Designing a minibinder against a Campylobacterales addiction module antitoxin

This site on the antitoxin poses a mixed chemical problem. A strand offers backbone hydrogen bonds, while the neighbouring helices put greasy side chains among lysines, which are oily along their stems and charged at their tips. An 83-residue minibinder has to accommodate all of this at once. The structures, and the effect of every sequence change, are inferred by computation rather than measured.

Target: MNFNIETIPRFEKDVKKLKKKFPKIKNDLIKLINKLSSNPEIGITLGENIFKVRFPNSSIPTGKSGGFRIITYYKSDDTLYLVTIYSKTEQDNILTEKLKKIVQEEIVNY

Starting binder: ENRLDIFVYVQKSGDNAEAEVSVQDDDGKVSVTRFSYNDSDSSDRRRDEILRELAEKATAEASKLLDEAGDYDFFSFRYERVD

Predicted starting complex, target first:
């Protein structure tokens, strides 16, 4: 049985932007990917196989609020997509309907 | 803009357990690390333990290769597990 985790171009661009303020983000993402490889459905479901994962931001002081939020998409074809990422210190929550549209246009109908 | 493409492959097939980690830069330079060993225990629990261990080793190696690659603007990541 194959299981895959893949970044999409939107996610890669988000990381490029965040890296300017949060230089340790690569280490945070590697730890997240390792955790997802063991449990692809961590986080809270937003419906339609979309999840929101909260993950620590090691570039900010320990105990401070405002870690990363990662949006994932995991459908039964065994690929978990990393859709978008933001820092709570930079941005409020993204509307679920916007996330559904992103997944539909950039993954499902790609 | 500097781009890194990271690939991680993990497999447990029969007695063979293996992982491969590669990082490719824009110039086409590829750094590859492989891990392998044998384990004859066919239980589902042992298979899961091995896959977790391989994933941990592979992601640690990916982090090391990223550090050695120096600065980059962004990266892609693909992880594949076959069991």

Each trial mutates the parent sequence, the best binder so far, and is judged against it.

1. Binder D67, in the helix, forms a salt bridge with target K26. True or false: D67N is predicted to outperform the parent sequence? False, it underperforms. N67 only grazes target N27. The neutral amide cannot pair charges with the lysine, which probably explains the loss.

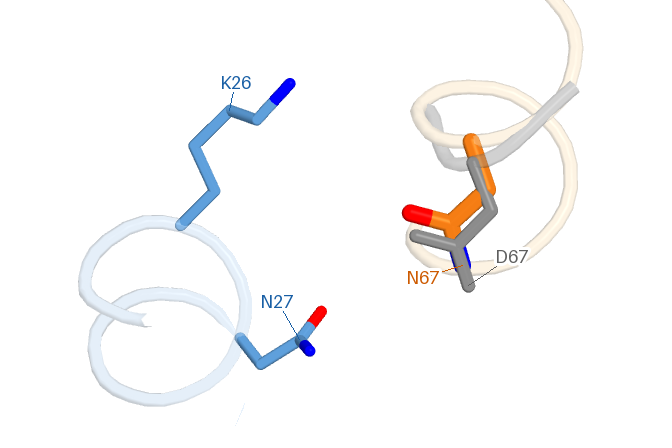
D67N near target K26 and N27, with the old side chain gray, the new one orange and target residues blue. Throughout, dashed lines are the polar contacts of just the one model drawn; the text goes by what most predictions agree on, which may be fewer bonds.

2. Binder Y79, in strand 4, pairs its backbone with target I5 and rests against target F3, I5 and S37. Would Y79M boost predicted affinity? No, affinity goes down. M79 keeps the other contacts but loses target F3, as does binder R81. A flexible chain seems to cover this patch less well than a ring.

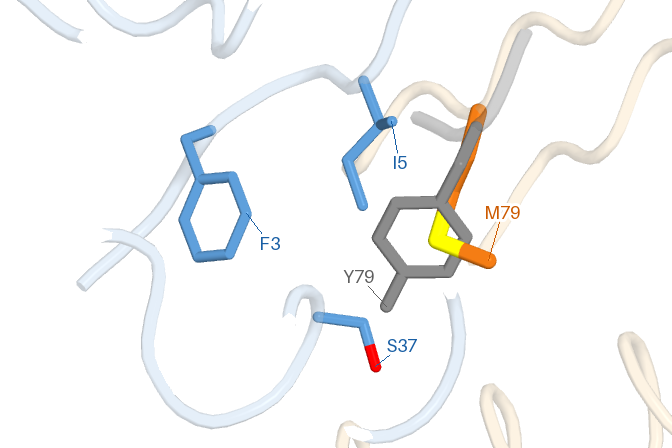
Y79M with target F3, I5 and S37.

3. Binder L66, in the helix, lies against target K26 and I30, while S76 in strand 4 skims target T7 and E12. How does predicted binding respond to L66Q with S76L? It is greatly impaired. No reliable bound arrangement emerges. A polar amide may suit the greasy contact poorly, or leucine may crowd position 76; the pair cannot separate these explanations.

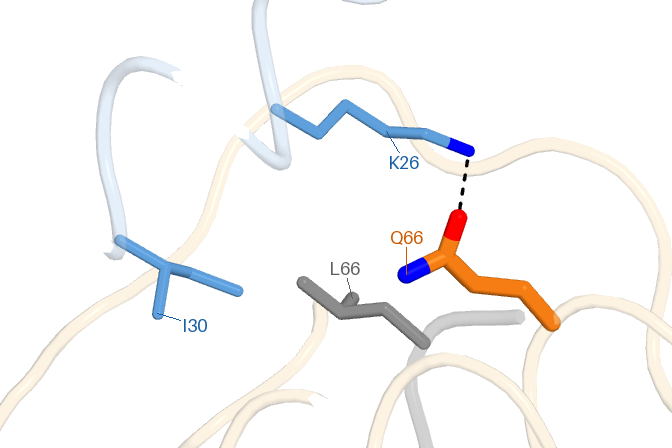
L66Q with target K26 and I30.

4. What verdict would you give L66W alone, replacing that same leucine beside target K26 and I30? Neutral; predicted binding is about flat. W66 keeps the lysine contact but leaves the isoleucine. Its broad ring may compensate along the lysine's stem.

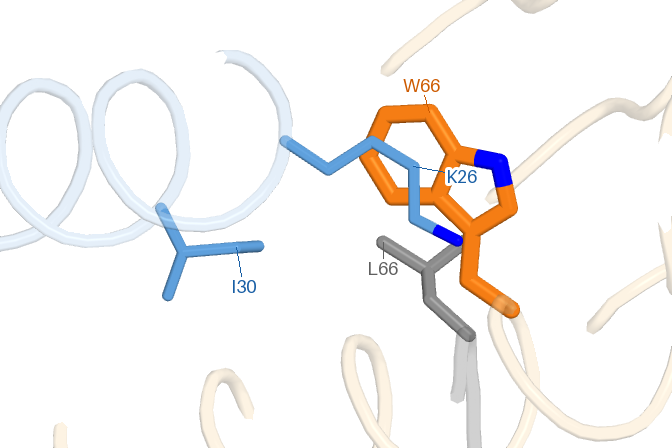
L66W with target K26 and I30.

5. In strand 4, binder R78 forms a salt bridge with target E6. Binder R81 pairs its backbone with target F3, leans on that ring and hydrogen-bonds to the target S37 backbone. Is the R78M, R81W variant expected to outperform the parent sequence? No, it falls far short. M78 touches E6 without a charge, and W81 keeps only the backbone pairing. Binder Y72 gains contact with target K19, but the losses at either arginine could outweigh that.

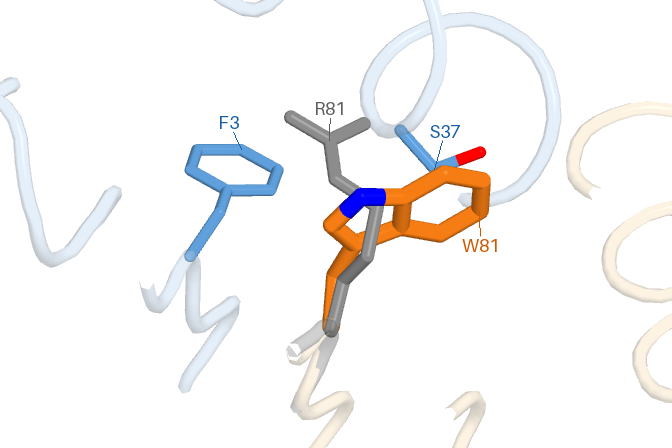
R81W with target F3 and S37.

6. Binder L66 covers target K26 and I30, and D67 pairs with that lysine's charge. True or false: L66F with D67G would raise predicted affinity? False; it drops steeply. The complex cannot be modelled with confidence. Glycine removes the charge and tends to destabilise helices, though phenylalanine may share the blame.

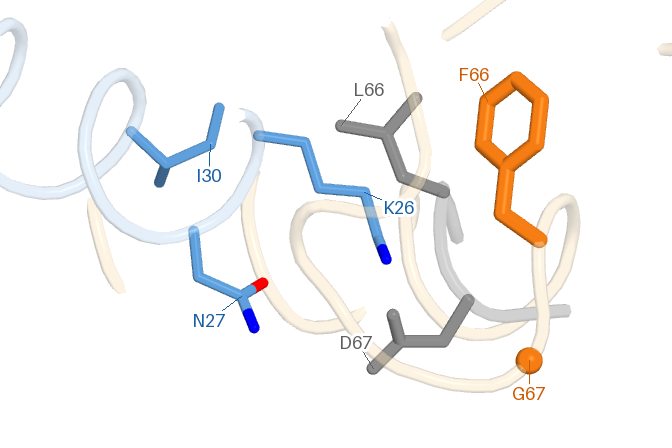
L66F and D67G laid onto the earlier design's pose, with target K26, N27 and I30.

7. Binder F77, in strand 4, hydrogen-bonds through its backbone to target T7 and nestles against target I30 and I33. Its neighbour S76 brushes target T7 and E12. What is the predicted outcome of S76M with F77L? Severely impaired binding. M76 meets E12, while L77 keeps T7 and I33 but loses I30. Binder D71 gains a salt bridge to target K19, and binder Y79 reaches I33. These contacts do not explain so large a fall.

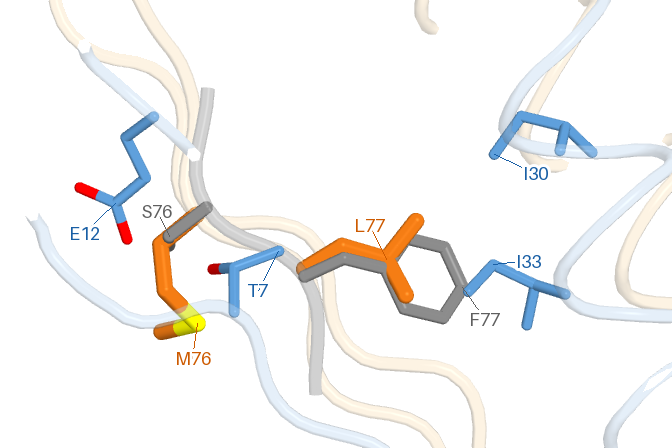
F77L and S76M with target T7, E12, I30 and I33.

8. Binder F77 again starts against target T7, I30 and I33, and terminal D83 pairs its backbone with target M1. What is your verdict on F77I with D83N? Favourable; predicted binding goes up, and both mutations enter the parent sequence. N83 keeps its pairing. I77 makes the same contacts as L77 did, with the same gains at binder D71 and Y79, so these cannot explain the difference. Isoleucine's preference for strands, retaining S76, or removing the charge at 83 might each matter.

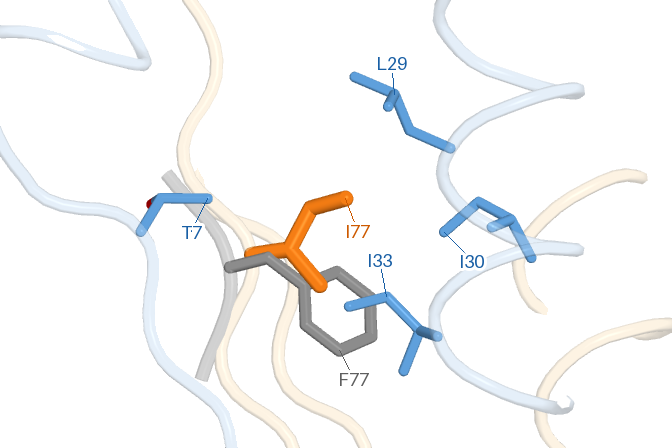
F77I with target T7, L29, I30 and I33.

9. Binder S76 now rests on target E12, and Y79 on target F3, I5, I33 and S37. True or false: S76T with Y79F is predicted to beat the parent sequence? False, it does worse. T76 keeps E12, but F79 loses F3, as methionine did. Tyrosine's extra reach may matter, although threonine's effect is not isolated.

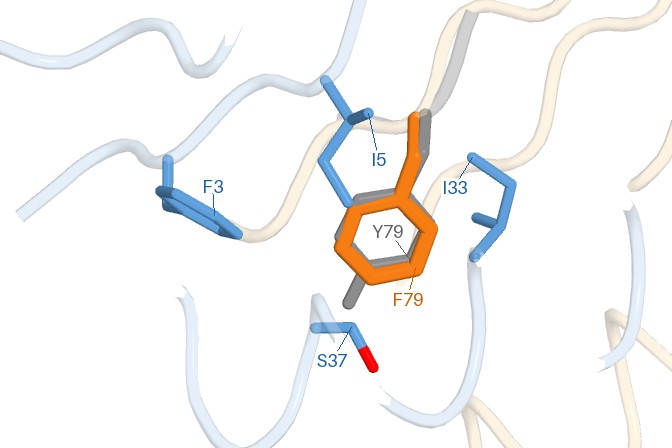
Y79F with target F3, I5, I33 and S37.

10. In a binder loop, Y72 makes a backbone hydrogen bond to target K19 and touches target K26, while D73 lies against target K16. Would Y72W with D73E boost predicted affinity? No, it declines. W72 adds packing with target V15 and K19, and binder R78 regains its salt bridge to target E6, but E73 only skims K16 and K19. The loop may accommodate larger residues poorly despite the added contacts.

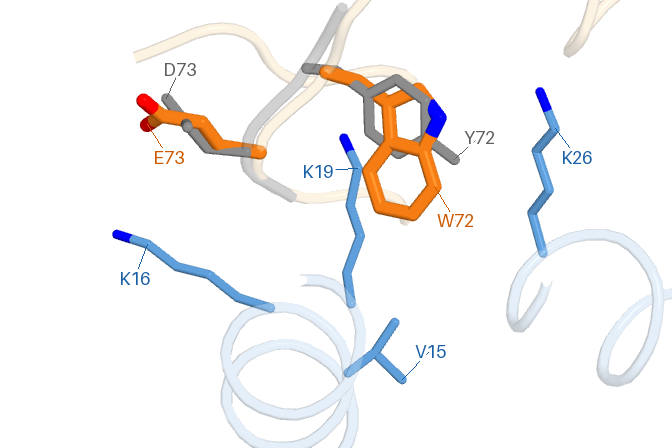
Y72W and D73E with target V15, K16, K19 and K26.

11. Binder E56, in the helix, grazes target N34, and R81 engages target F3 and S37. How would you characterise predicted binding after E56S with R81Q? Essentially unchanged. S56 remains marginal, Q81 keeps only its backbone pairing, and binder Y79 loses F3, while binder I77 settles against target T7. Losing F3 packing is evidently not always costly.

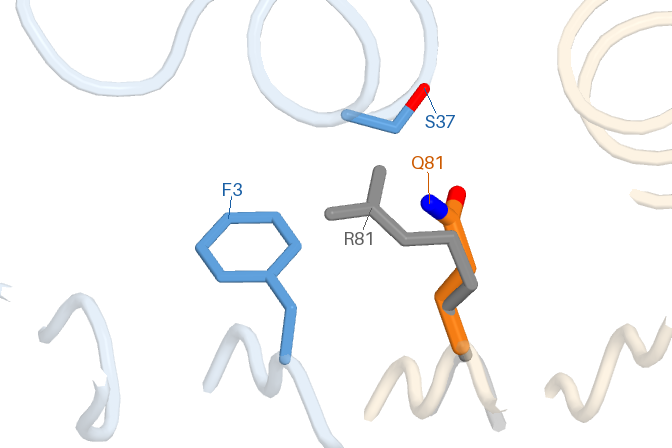
R81Q with target F3 and S37.

12. Binder I6, in strand 1, has no lasting target contact, and E80 in strand 4 hydrogen-bonds to target N2. What verdict suits I6F with E80S? Neutral; predicted binding holds level. F6 brushes target I30, and S80 bonds to target N4 instead. Binder I77 gains target T7, while binder T59 and F75 lose target N34 and V15 respectively. These exchanges may cancel.

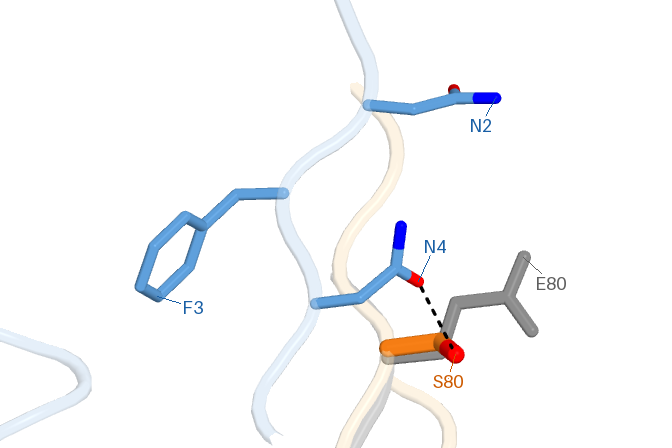
E80S with target N2, F3 and N4.

13. Binder E56 sits just within reach of target N34. Is E56Q expected to outperform the parent sequence? No, the two roughly tie. Q56 is equally peripheral, suggesting that this charge matters little. Elsewhere, binder R78 bridges to target E6 and binder D73 leaves target K16.

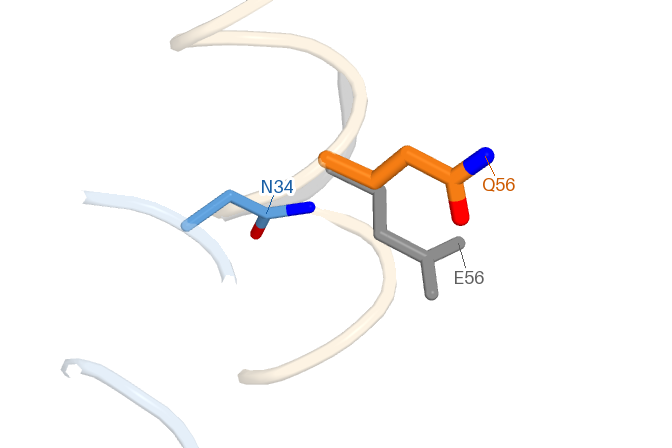
E56Q with target N34.

14. Binder R47, in the helix, makes no consistent target contact. True or false: R47K would increase predicted affinity? False; it stays level. Lysine keeps the charge and likewise stays clear of the target. Binder D73 and F74 lose target K16 and E12 respectively, at no apparent cost.

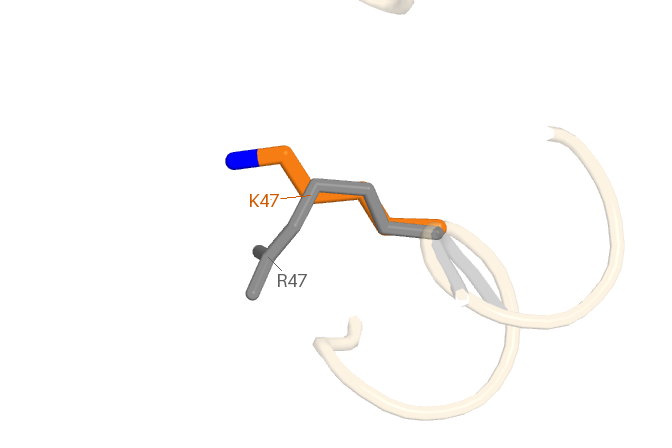
R47K, with no target residue close enough to draw.

15. Near the binder's N terminus, E1 and R3 form salt bridges with target K16 and E12 respectively. What outcome is predicted for E1Q with R3K? Little change in binding. Both bridges disappear, with K3 just skimming E12, while binder I77 gains target T7. Water competes for exposed charges, which may make these bridges worth little.

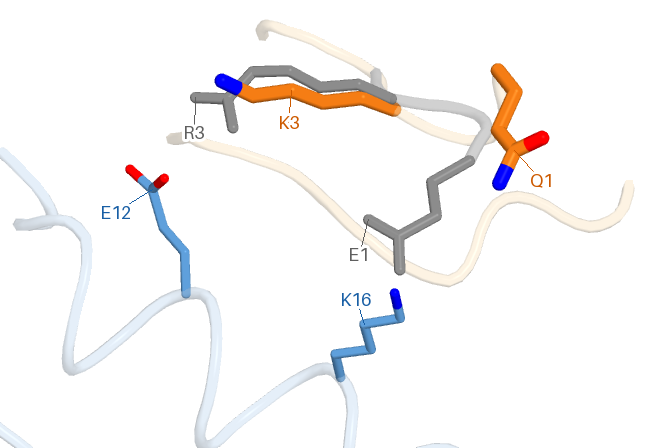
R3K and E1Q with target E12 and K16.

16. Binder F74, in strand 4, lies across target E12, K13 and K16, and E80 hydrogen-bonds to target N2. How would you judge F74Y with E80K? Favourably; predicted binding rises, and both mutations carry forward. Y74 keeps the same neighbours, K80 only brushes target N2, F3 and N4, and binder I77 gains target T7. A hydroxyl plausibly suits the charged surroundings of position 74, but neither mutation can claim the credit alone.

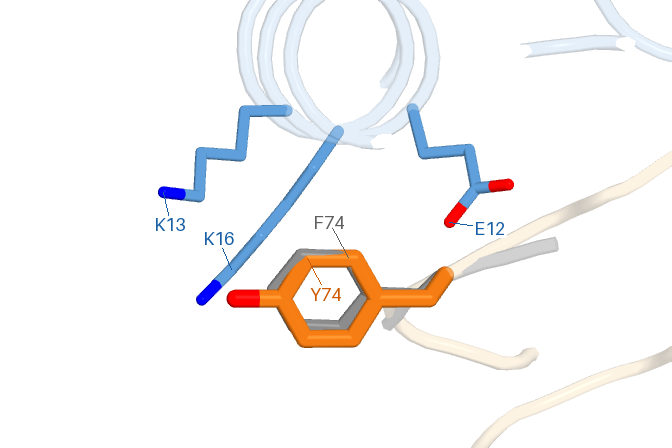
F74Y with target E12, K13 and K16.

17. Binder R81 still contacts target F3 and the target S37 backbone. True or false: R81Q alone is predicted to outperform the parent sequence? False, they are about even. Q81 retains just the backbone pairing with F3. As in trial 11, the arginine side chain appears dispensable.

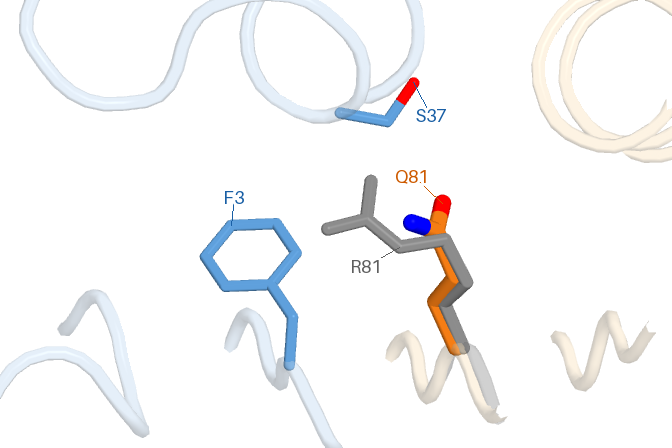
R81Q with target F3 and S37.

18. Binder F75, in strand 4, sits against target V15, K26 and L29. Would F75Y boost predicted affinity? Yes, it goes up, and the mutation is kept. Y75 lies against target K19 and K26, leaving V15 and L29, while binder Y74 loses target E12. The ring probably suits the lysine stems while its hydroxyl tolerates their wet, charged surroundings.

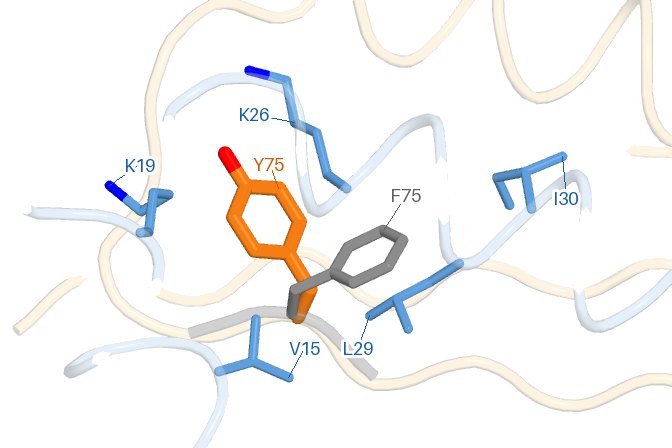
F75Y with target V15, K19, K26, L29 and I30.

19. Binder L66 touches target K26 and I30, and R81 engages target F3 and S37. What is the predicted outcome of L66F with R81K? Impaired binding. F66 keeps both partners, K81 keeps F3 but loses S37, and the backbone of binder G70 gains a hydrogen bond to K26. Glutamine also lost S37 without harm, so suspicion falls on phenylalanine's fit. Yet tryptophan was tolerated at 66, and the contacts leave the cause unsettled.

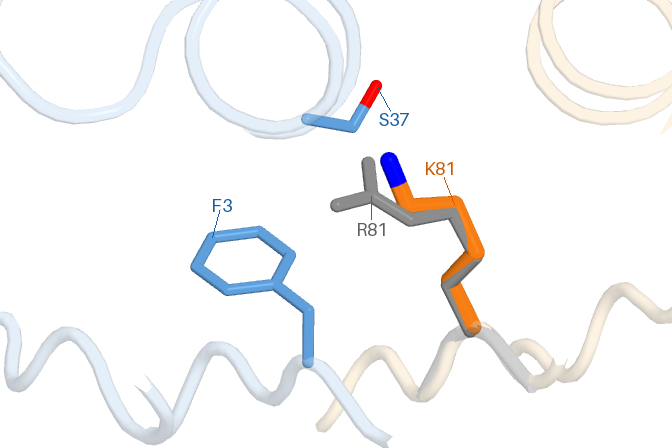
R81K with target F3 and S37.

The best design comes from trial 18 and carries F74Y, F75Y, F77I, E80K and D83N. It is predicted to bind far better than the starting binder, with a confidently modelled interface.

Final binder: ENRLDIFVYVQKSGDNAEAEVSVQDDDGKVSVTRFSYNDSDSSDRRRDEILRELAEKATAEASKLLDEAGDYDYYSIRYKRVN

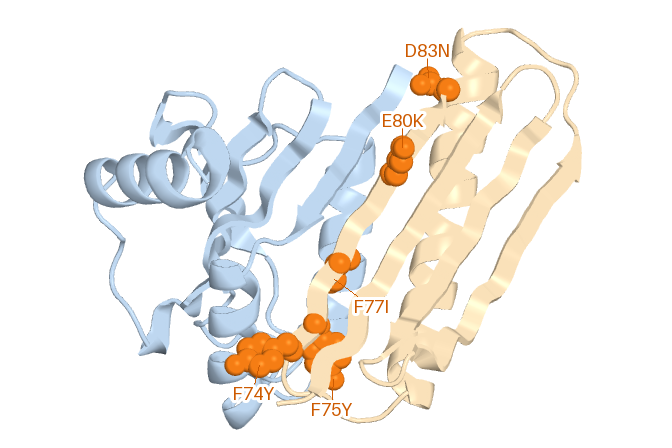
The final complex, with the target pale blue, the binder pale orange and side chains that differ from the start as orange spheres.

The predictions favor a binder whose strand 4 runs along the target's first strand, with backbone hydrogen bonds from binder positions 77, 79, 81 and 83 to target T7, I5, F3 and M1. Isoleucine suits 77, facing target L29, I30 and I33 in the final model, and tyrosine suits 79, covering target F3, I5, I33 and S37. Tyrosines also suit the lysine-rich patch: binder Y75 has the clearest support, and binder Y74, introduced alongside K80, ends up hydrogen-bonded to target K16.

On the binder helix, the predictions favor a hydrophobic residue at 66, either leucine or tryptophan, and aspartate at 67 near target K26 and N27. Positions 47 and 56 tolerate the changes tried, as do 1 and 3, and 81 accepts glutamine. The clearest mutations to avoid are D67N and Y79M. Larger residues at 76, phenylalanine at 66, enlarging both 72 and 73, and replacing both strand 4 arginines with hydrophobic residues also accompany weaker predicted binding, though only paired mutations support those warnings.